Engineer: The target is the response regulator UvrY from Burkholderiales: MIKIGIVDDHAIVRSGLRQFFSDQVDLRVVGEAGSGREAIDLVRNVELDILVMDLSMPGQSGIDALAMIRAKAPDVGILILSGYPEEHYAVNLIRQGASGYLNKECDPSEIVDAIRVISLGKRYITASVAELLAQQLNRPHDVAAHEQLSEREF

The starting design is a 68-residue minibinder: MNVYERMLAKYRAIDRGDAKKLQELVGQVEEAIQEIKESENPDEETETQLLKLKWAAAISREAAIRAQ

Folding the sequences together gives this model.
Amino acid sequence: MIKIGIVDDHAIVRSGLRQFFSDQVDLRVVGEAGSGREAIDLVRNVELDILVMDLSMPGQSGIDALAMIRAKAPDVGILILSGYPEEHYAVNLIRQGASGYLNKECDPSEIVDAIRVISLGKRYITASVAELLAQQLNRPHDVAAHEQLSEREF
Amino acid sequence: MNVYERMLAKYRAIDRGDAKKLQELVGQVEEAIQEIKESENPDEETETQLLKLKWAAAISREAAIRAQ
């Protein structure tokens, strides 16, 4: 049983995730938070395995919240969900300790797949994020990396 | 493309600052949800599409709110 916390400042998004996760026998939502401050309180007070967290919360950046949660609960896996082109930040978030990064536009079944991978102690790296990582490691071969970006496995 | 994939393609094409178009898309997704609910013989694929369309409505509504 994977214990999940949901962090997003919009109740409609949290409700959508709760509904989708309720159909999964191995998943259980054990808490919710509408802000970074509430998320820090959640991980302090509730035993959970995975935090599914939006970056774009008012009053505190998702990056700052990530760092504070990592400090308070280093064993909690953090899956970032983003609604905008924050994917160009995905590499930095992975480096700062996020366990995975997904765009909200993804197939929702991919969110469930990522949670299951992260619950095993692994990082969930999509092919699009892997391509961005490859571009940083192989800058003189950006043409080759861009051609690999046409990999359609996503 | 199925209905969900069409709605997701529309979502991707809309400027994230365009609250009006995002709100219009919410209406289109909700109409598609209603049409599927009125189907006489929903199968497993139809039920899966319904769940995904509800997610598309949620993210479109959030995006519309953020664009205001």
């Amino acid at each position: 049983m994977i214990k999940i916390g949901i962090v997003d400042d919009h109740a409609i998004v949290r409700s959508g995730l709760r509904q989708f996760f309720s159909d999964q026998v191995d998943l259980r939502v054990v808490g919710e938070a509408g802000s970074g401050r509430e998320a820090i309180d959640l991980v302090r007070n509730v035993e959970l395995d995975i935090l599914v967290m939006d970056l774009s919360m008012p009053g505190q950046s998702g990056i700052d919240a990530l760092a504070m949660i990592r400090a308070k609960a280093p064993d909690v896996g953090i899956l970032i969900l983003s609604g905008y082109p924050e994917e160009h930040y995905a590499v930095n978030l992975i480096r700062q300790g996020a366990s995975g990064y997904l765009n909200k536009e993804c197939d929702p079944s991919e969110i469930v797949d990522a949670i299951r991978v992260i619950s095993l102690g692994k990082r969930y790296i999509t092919a699009s994020v892997a391509e961005l990582l490859a571009q940083q490691l192989n800058r003189p071969h950006d043409v080759a990396a861009h051609e690999q970006l046409s990999e359609r496995e996503f | 493309m199925n209905v969900y994939e069409r709605m997701l393609a529309k979502y991707r094409a809309i400027d994230r600052g365009d609250a009006k178009k995002l709100q219009e898309l919410v209406g289109q997704v909700e109409e598609a949800i209603q049409e599927i609910k009125e189907s006489e013989n929903p199968d497993e694929e139809t039920e899966t599409q319904l769940l995904k369309l509800k997610w598309a409505a949620a993210i479109s509504r959030e995006a519309a709110i953020r664009a205001q």

Where do they meet?

Analyst: The binder's third helix lies across a hydrophobic patch that includes target Ile12, Val13, Leu17, Phe20 and Pro108. At one end are target His10, Lys104 and an acidic cluster of Asp8, Asp9 and Asp54. Target Gln19, Asp23 and Asp107 line the edges, and the binder's first helix reaches target Glu105. All structures and binding outcomes here are predicted by a model, not measured in an assay.

Engineer: What happens with R12D and R61E?

Analyst: Binder Arg12, in helix 1, forms a salt bridge with target Glu105, and binder Arg61, in helix 3, rests against target Ile12. The pair is predicted to be harmless but no help, so the start remains the working design. Asp12 has no lasting partner, and Glu61 only grazes target His10 and Ile12. The binder shifts, losing contacts with target Glu105 and Gly83 while its Val26 reaches target Ile12 and its Glu30 hydrogen-bonds to target Gln19. The gains may offset the losses.

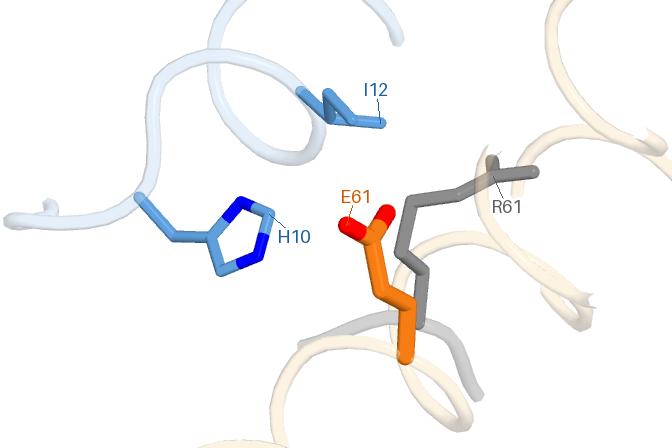
R61E beside target His10 and Ile12, with the old side chain gray, the new one orange and target residues blue. In every panel, a dashed line is a polar contact in that particular model; the text counts only contacts that most of the models share.

Engineer: And E62P with I65F, both in helix 3?

Analyst: Binder Glu62 sits near the acidic cluster, salt-bridging target Lys104, hydrogen-bonding to His10 and touching Val13. Binder Ile65 just brushes target His10. This variant is expected to be a weaker binder and cannot be placed reliably. Proline removes the charge and may distort the helix, though the two mutations' effects are not separated.

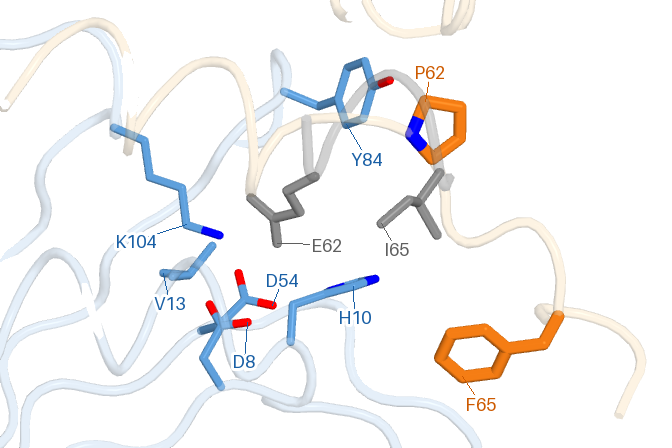
E62P and I65F laid onto the earlier pose, near target His10, Tyr84 and Lys104.

Engineer: How about V26F and W55Y?

Analyst: Binder Val26, in helix 2, has no consistent contact. Binder Trp55, in helix 3, lies against target Val13, Leu17, Lys104, Pro108 and Ile111 and hydrogen-bonds to the Lys104 backbone. The pair is computed to be highly favorable and gives the new working design. Phe26 reaches target Ile12, while Tyr55 keeps the backbone bond and the contacts with target Leu17, Pro108 and Ile111. The binder shifts, its Tyr11 and Arg12 leaving target Glu105 as its Leu51 meets target Gln19 and its Lys52 meets target Phe20. It may sit better on the hydrophobic patch, but neither mutation can be credited alone.

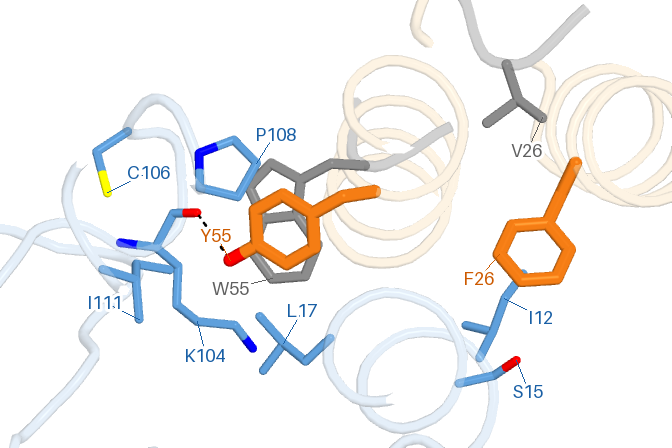
W55Y and V26F among target Ile12, Leu17, Lys104, Pro108 and Ile111.

Engineer: What do E30Q and E62S do to that design?

Analyst: Binder Glu30, in helix 2, skims target Ser15 and Gln19, and binder Glu62 still engages target His10 and Lys104. Together the mutations are predicted to be very harmful. No dependable arrangement emerges, possibly because the salt bridge is gone.

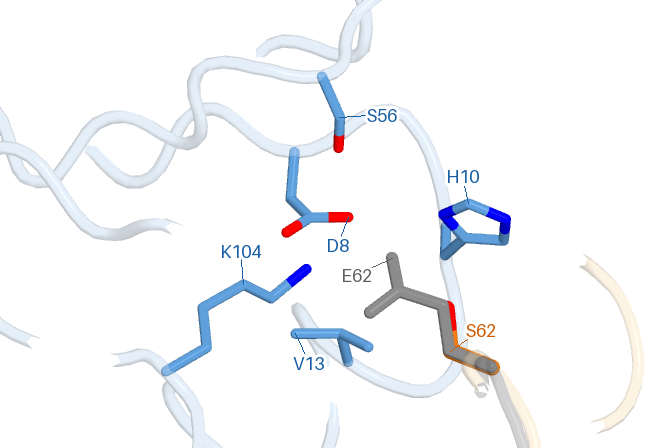
E62S laid onto the earlier pose, near target His10, Val13 and Lys104.

Engineer: And E62S alone?

Analyst: This replaces the same partner of target His10 and Lys104 while keeping binder Glu30. It too is computed to be highly unfavorable, with the binder's position uncertain, so E62S suffices for a large loss. Serine is probably too short, and lacks the charge, to replace glutamate.

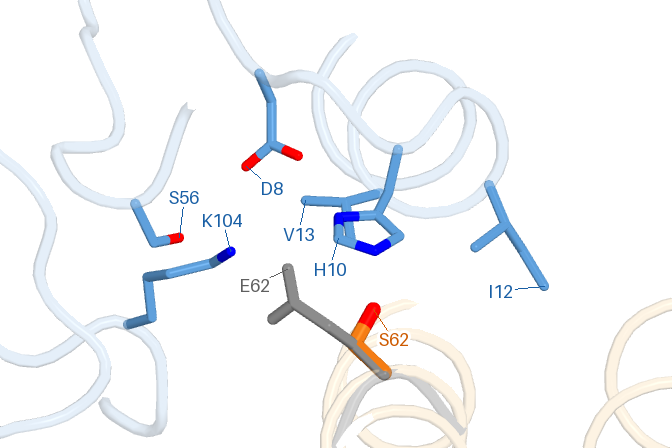
E62S on the earlier pose, with target Asp8, His10 and Lys104.

Engineer: What about I33V with E62K?

Analyst: Binder Ile33, in helix 2, lightly contacts target Gln19, while binder Glu62 lies between target Lys104 and the aspartates. The variant is expected to be a far weaker binder, without a well-defined placement. Lysine might seem suited to an acidic cluster, but pairing with target Lys104 appears to matter more. The share due to I33V is unknown.

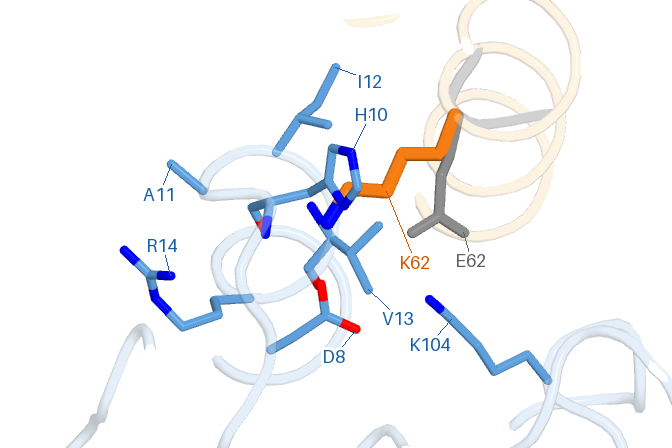
E62K laid onto the earlier pose, near target Asp8, His10 and Lys104.

Engineer: How do K52Q and I59S fare?

Analyst: Both are in helix 3. Binder Lys52 salt-bridges target Asp107, hydrogen-bonds to Ser109 and lies along Phe20 and Pro108. Binder Ile59 touches target Val13, Lys104 and Glu105. The pair is predicted to be very harmful and leaves the complex unresolved. Losing either the charge or the hydrophobic bulk could be responsible.

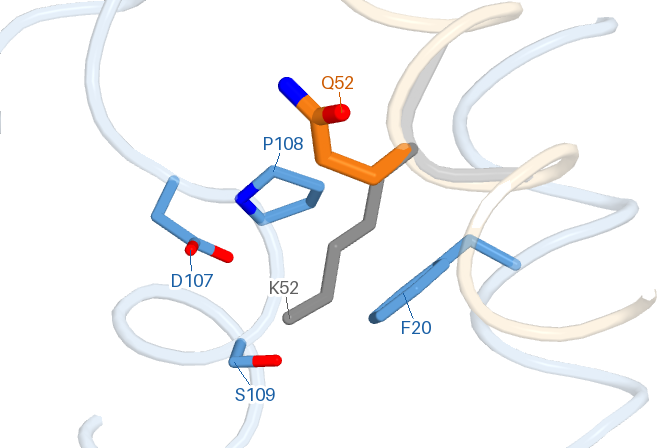
K52Q on the earlier pose, with target Phe20, Asp107, Pro108 and Ser109.

Engineer: What does E62W do?

Analyst: It puts a large aromatic group where binder Glu62 meets target His10, Val13 and Lys104. The mutation is computed to be highly unfavorable, with no trustworthy binding geometry. Extra hydrophobic surface apparently cannot replace the carboxylate in this polar spot.

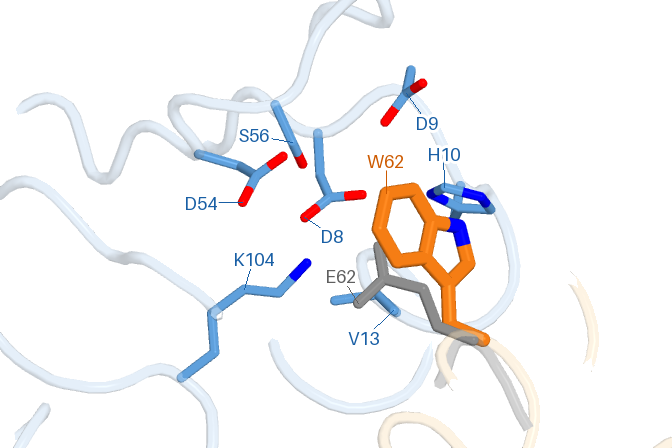
E62W laid onto the earlier pose, near target Asp9, His10, Asp54 and Lys104.

Engineer: And L51H with E62T?

Analyst: Binder Leu51, in helix 3, rests on target Gln19, Phe20 and Asp23, and binder Glu62 pairs with target Lys104. A much weaker binder is expected, and its position is unclear. Threonine probably shares serine's shortcomings, so this says little about histidine at position 51.

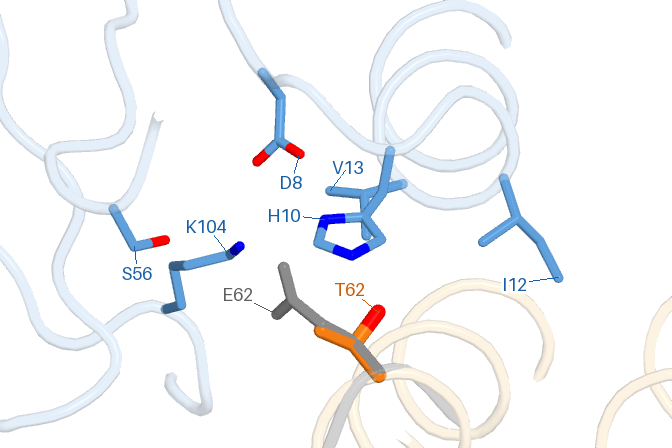
E62T on the earlier pose, with target His10, Val13 and Lys104.

Engineer: What comes of Y55F and R61K?

Analyst: Binder Tyr55 touches target Leu17, Pro108 and Ile111 and bonds to the Lys104 backbone, while binder Arg61 leans on target Ile12. The pair is predicted to be harmful. The binder docks differently, with Phe55 against target Val13, Leu81, Lys104 and Ile111, and Lys61 lacking a stable partner. Tyrosine and tryptophan side chains can both donate a hydrogen bond and phenylalanine's cannot, which may explain the loss, although R61K could contribute.

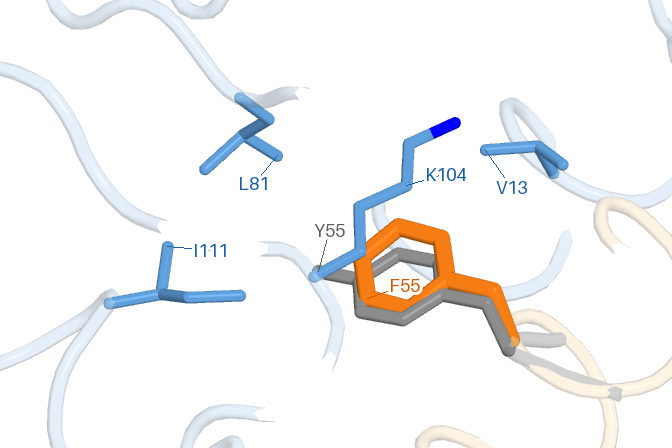
Y55F with the old binder laid onto the new pose, near target Val13, Leu81, Lys104 and Ile111.

Engineer: How about K54Q and A58G?

Analyst: In helix 3, binder Lys54 touches and hydrogen-bonds to target Gln19, and binder Ala58 sits against target Ile12 and Val13. This variant is expected to be a much stronger binder and becomes the working design. Gln54 and Gly58 only skim those partners, and binder Tyr55 loses target Ile111. However, binder Phe26 gains target Ser15 and Gly16, and binder Glu30 now hydrogen-bonds to target Gln19. Smaller side chains may let helix 2 settle closer, though the credit belongs to the pair.

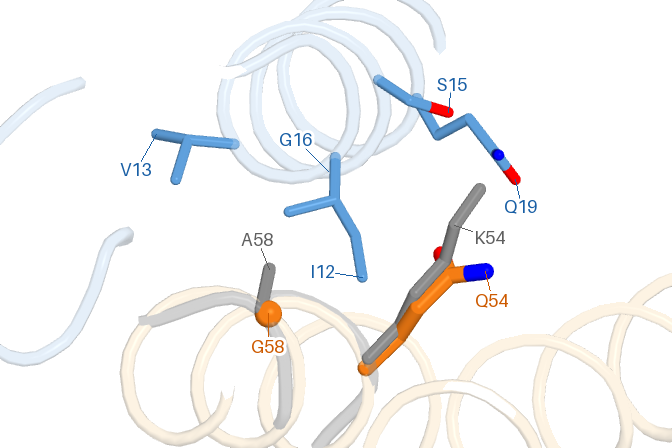
K54Q and A58G beside target Ile12, Val13, Ser15, Gly16 and Gln19.

Engineer: From there, what about K52H and E62Q?

Analyst: Binder Lys52 and Glu62 form salt bridges with target Asp107 and Lys104, respectively. Replacing both is computed to be highly unfavorable, and the binder has no clear placement. Glutamine is neutral and histidine mostly so, which probably costs both bridges.

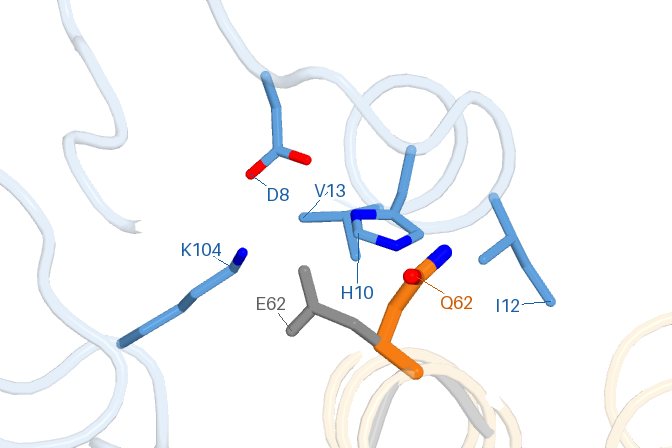
E62Q laid onto the earlier pose, near target His10, Val13 and Lys104.

Engineer: And K52E with E62Q?

Analyst: The same partners of target Asp107 and Lys104 change. The combination is predicted to be very harmful, again without a reliable structure. Besides removing the bridges, it would likely set a negative charge against target Asp107.

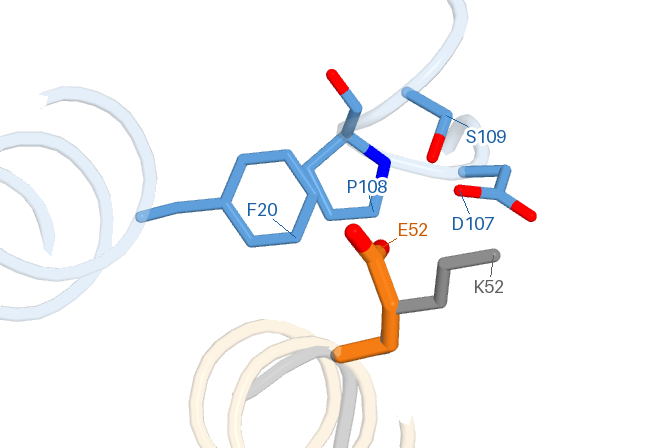
K52E on the earlier pose, with target Phe20, Asp107 and Ser109.

Engineer: What does E62S do in this working design?

Analyst: Binder Glu62 has the same contacts with target His10, Val13 and Lys104 as before. The variant is expected to be a far weaker binder, with its docking uncertain. The added helix 2 contacts apparently cannot compensate for losing the glutamate.

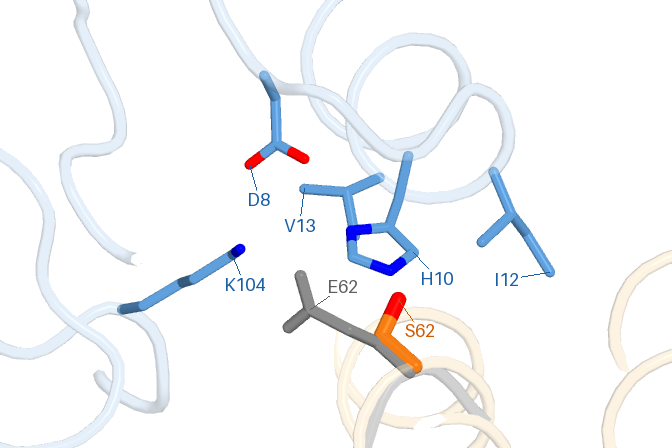
E62S laid onto the earlier pose, near target His10, Ile12 and Lys104.

Engineer: How do K52L and E62T fare?

Analyst: Binder Lys52 lies along target Phe20 and Pro108 and pairs with Asp107, while binder Glu62 holds target His10 and Lys104. These mutations are computed to be highly unfavorable. The binder moves elsewhere, with Leu52 against target Ala130, Leu133 and Ala134, and Thr62 making no persistent contact. The move probably reflects lost charge pairing at the original site.

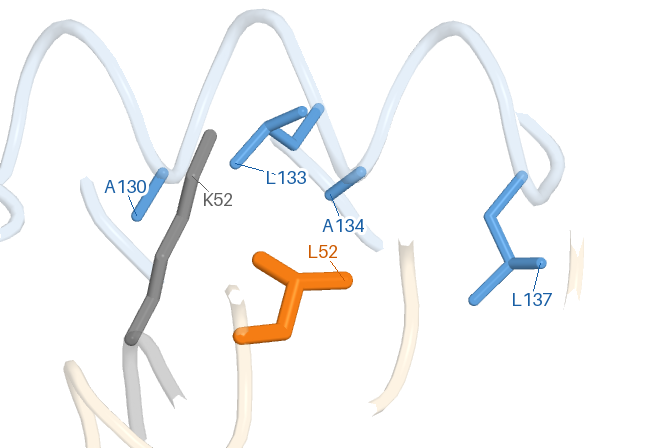
K52L with the old binder laid onto the new pose, near target Ala130, Leu133 and Ala134.

Engineer: What about E30Q and Y55I?

Analyst: Binder Glu30 hydrogen-bonds to target Gln19. Binder Tyr55 touches target Leu17 and Pro108 and bonds to the Lys104 backbone. The pair is predicted to be very harmful and yields no convincing complex. Isoleucine lacks both the ring and the hydrogen-bond donor, a plausible cause, but E30Q is not ruled out.

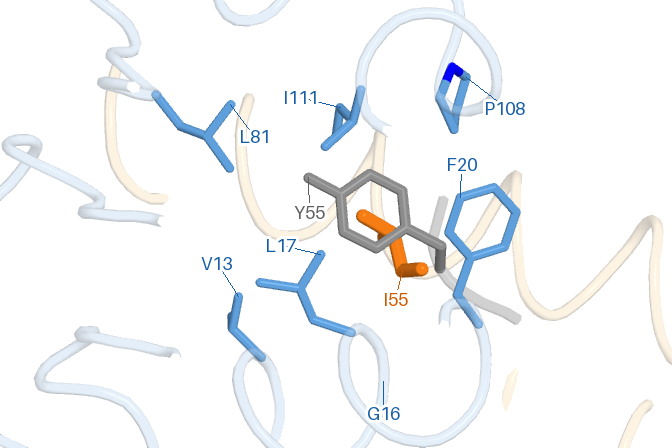
Y55I among target Val13, Leu17, Phe20, Pro108 and Ile111.

Engineer: And L51F with R66W?

Analyst: Binder Leu51 contacts target Gln19, Phe20 and Asp23, while binder Arg66, near the end of helix 3, only brushes target Ser56. A much weaker binder is expected, with no settled orientation. Either bulky ring might crowd the interface, but the contacts do not establish a cause.

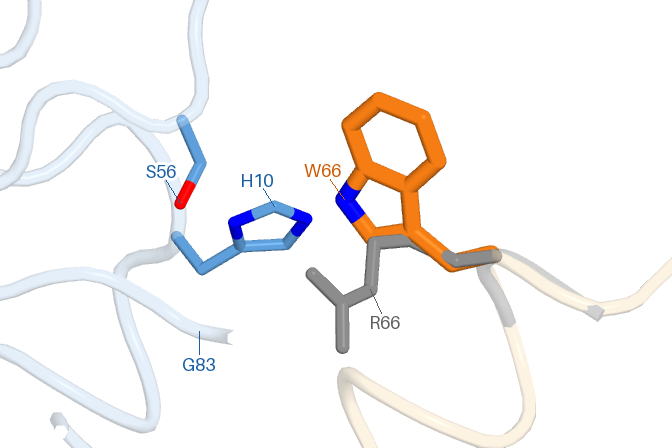
R66W laid onto the earlier pose, near target His10, Ser56 and Gly83.

Engineer: What does K52E do by itself?

Analyst: It reverses the charge of the binder lysine that bonds to target Asp107 and Ser109. This is computed to be highly unfavorable, and the binder cannot be positioned with confidence even with its Glu62 intact. Position 52 therefore matters in its own right, probably because attraction to target Asp107 turns into repulsion.

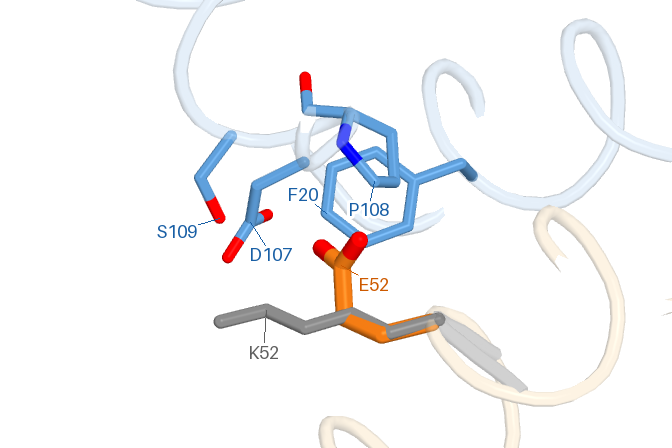
K52E on the earlier pose, with target Asp107, Pro108 and Ser109.

Engineer: And E47K?

Analyst: Binder Glu47, early in helix 3, sits near the similarly charged target Asp23. The mutation is predicted to be helpful and joins the working design. Lys47 forms a salt bridge with target Asp23, likely replacing repulsion with attraction, although binder Glu44 now lies near that aspartate.

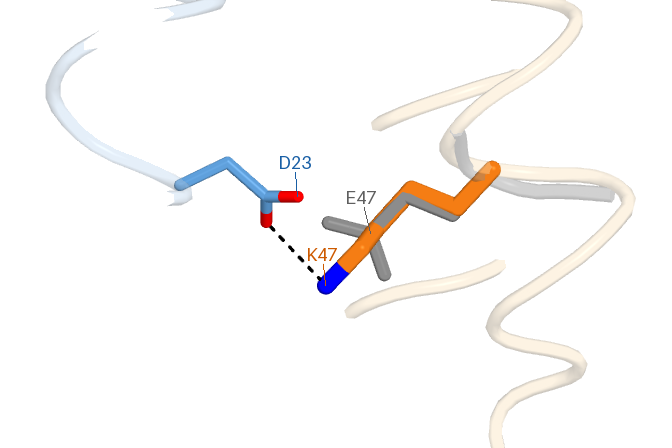
E47K beside target Asp23.

Engineer: Which design comes out best overall?

Analyst: The one carrying V26F, E47K, K54Q, W55Y and A58G. It has a confidently modelled interface and is expected to be a far stronger binder than the start. Its sequence is: MNVYERMLAKYRAIDRGDAKKLQELFGQVEEAIQEIKESENPDEETKTQLLKLQYAAGISREAAIRAQ

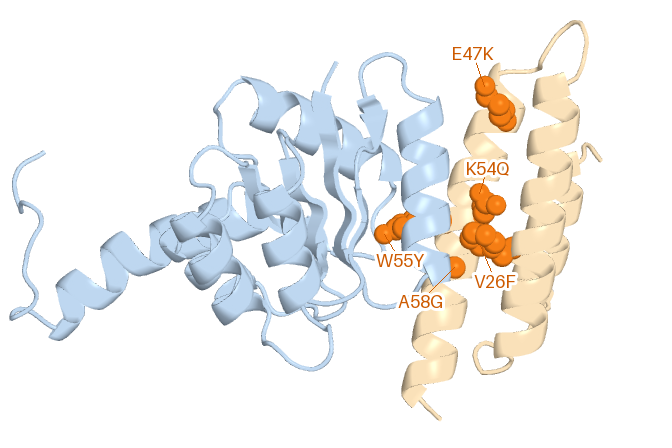
The whole final complex, with the target pale blue, the binder pale orange and side chains that differ from the start as orange spheres.

Engineer: So what does this target want from a binder?

Analyst: The predictions favor a helix that covers the hydrophobic patch and matches the charges around it. The best-supported binder positions, each changed alone, are Glu62 facing target His10 and Lys104, Lys52 facing target Asp107, and Lys47 facing target Asp23.

Paired mutations give less direct evidence for the rest. On the binder, they favor an aromatic hydrogen-bond donor at position 55, phenylalanine at 26 over target Ile12, and Gln54 with Gly58, which may make room for Glu30 to reach target Gln19. They are also consistent with keeping binder Leu51 and Ile59 aliphatic, whereas the first helix's contacts with target Glu105 appear dispensable.

The predictions argue against replacing binder Glu62, despite its acidic neighbors on the target, against placing acidic side chains opposite target Asp107 or Asp23, and, more tentatively, against removing the ring or the donor at binder position 55.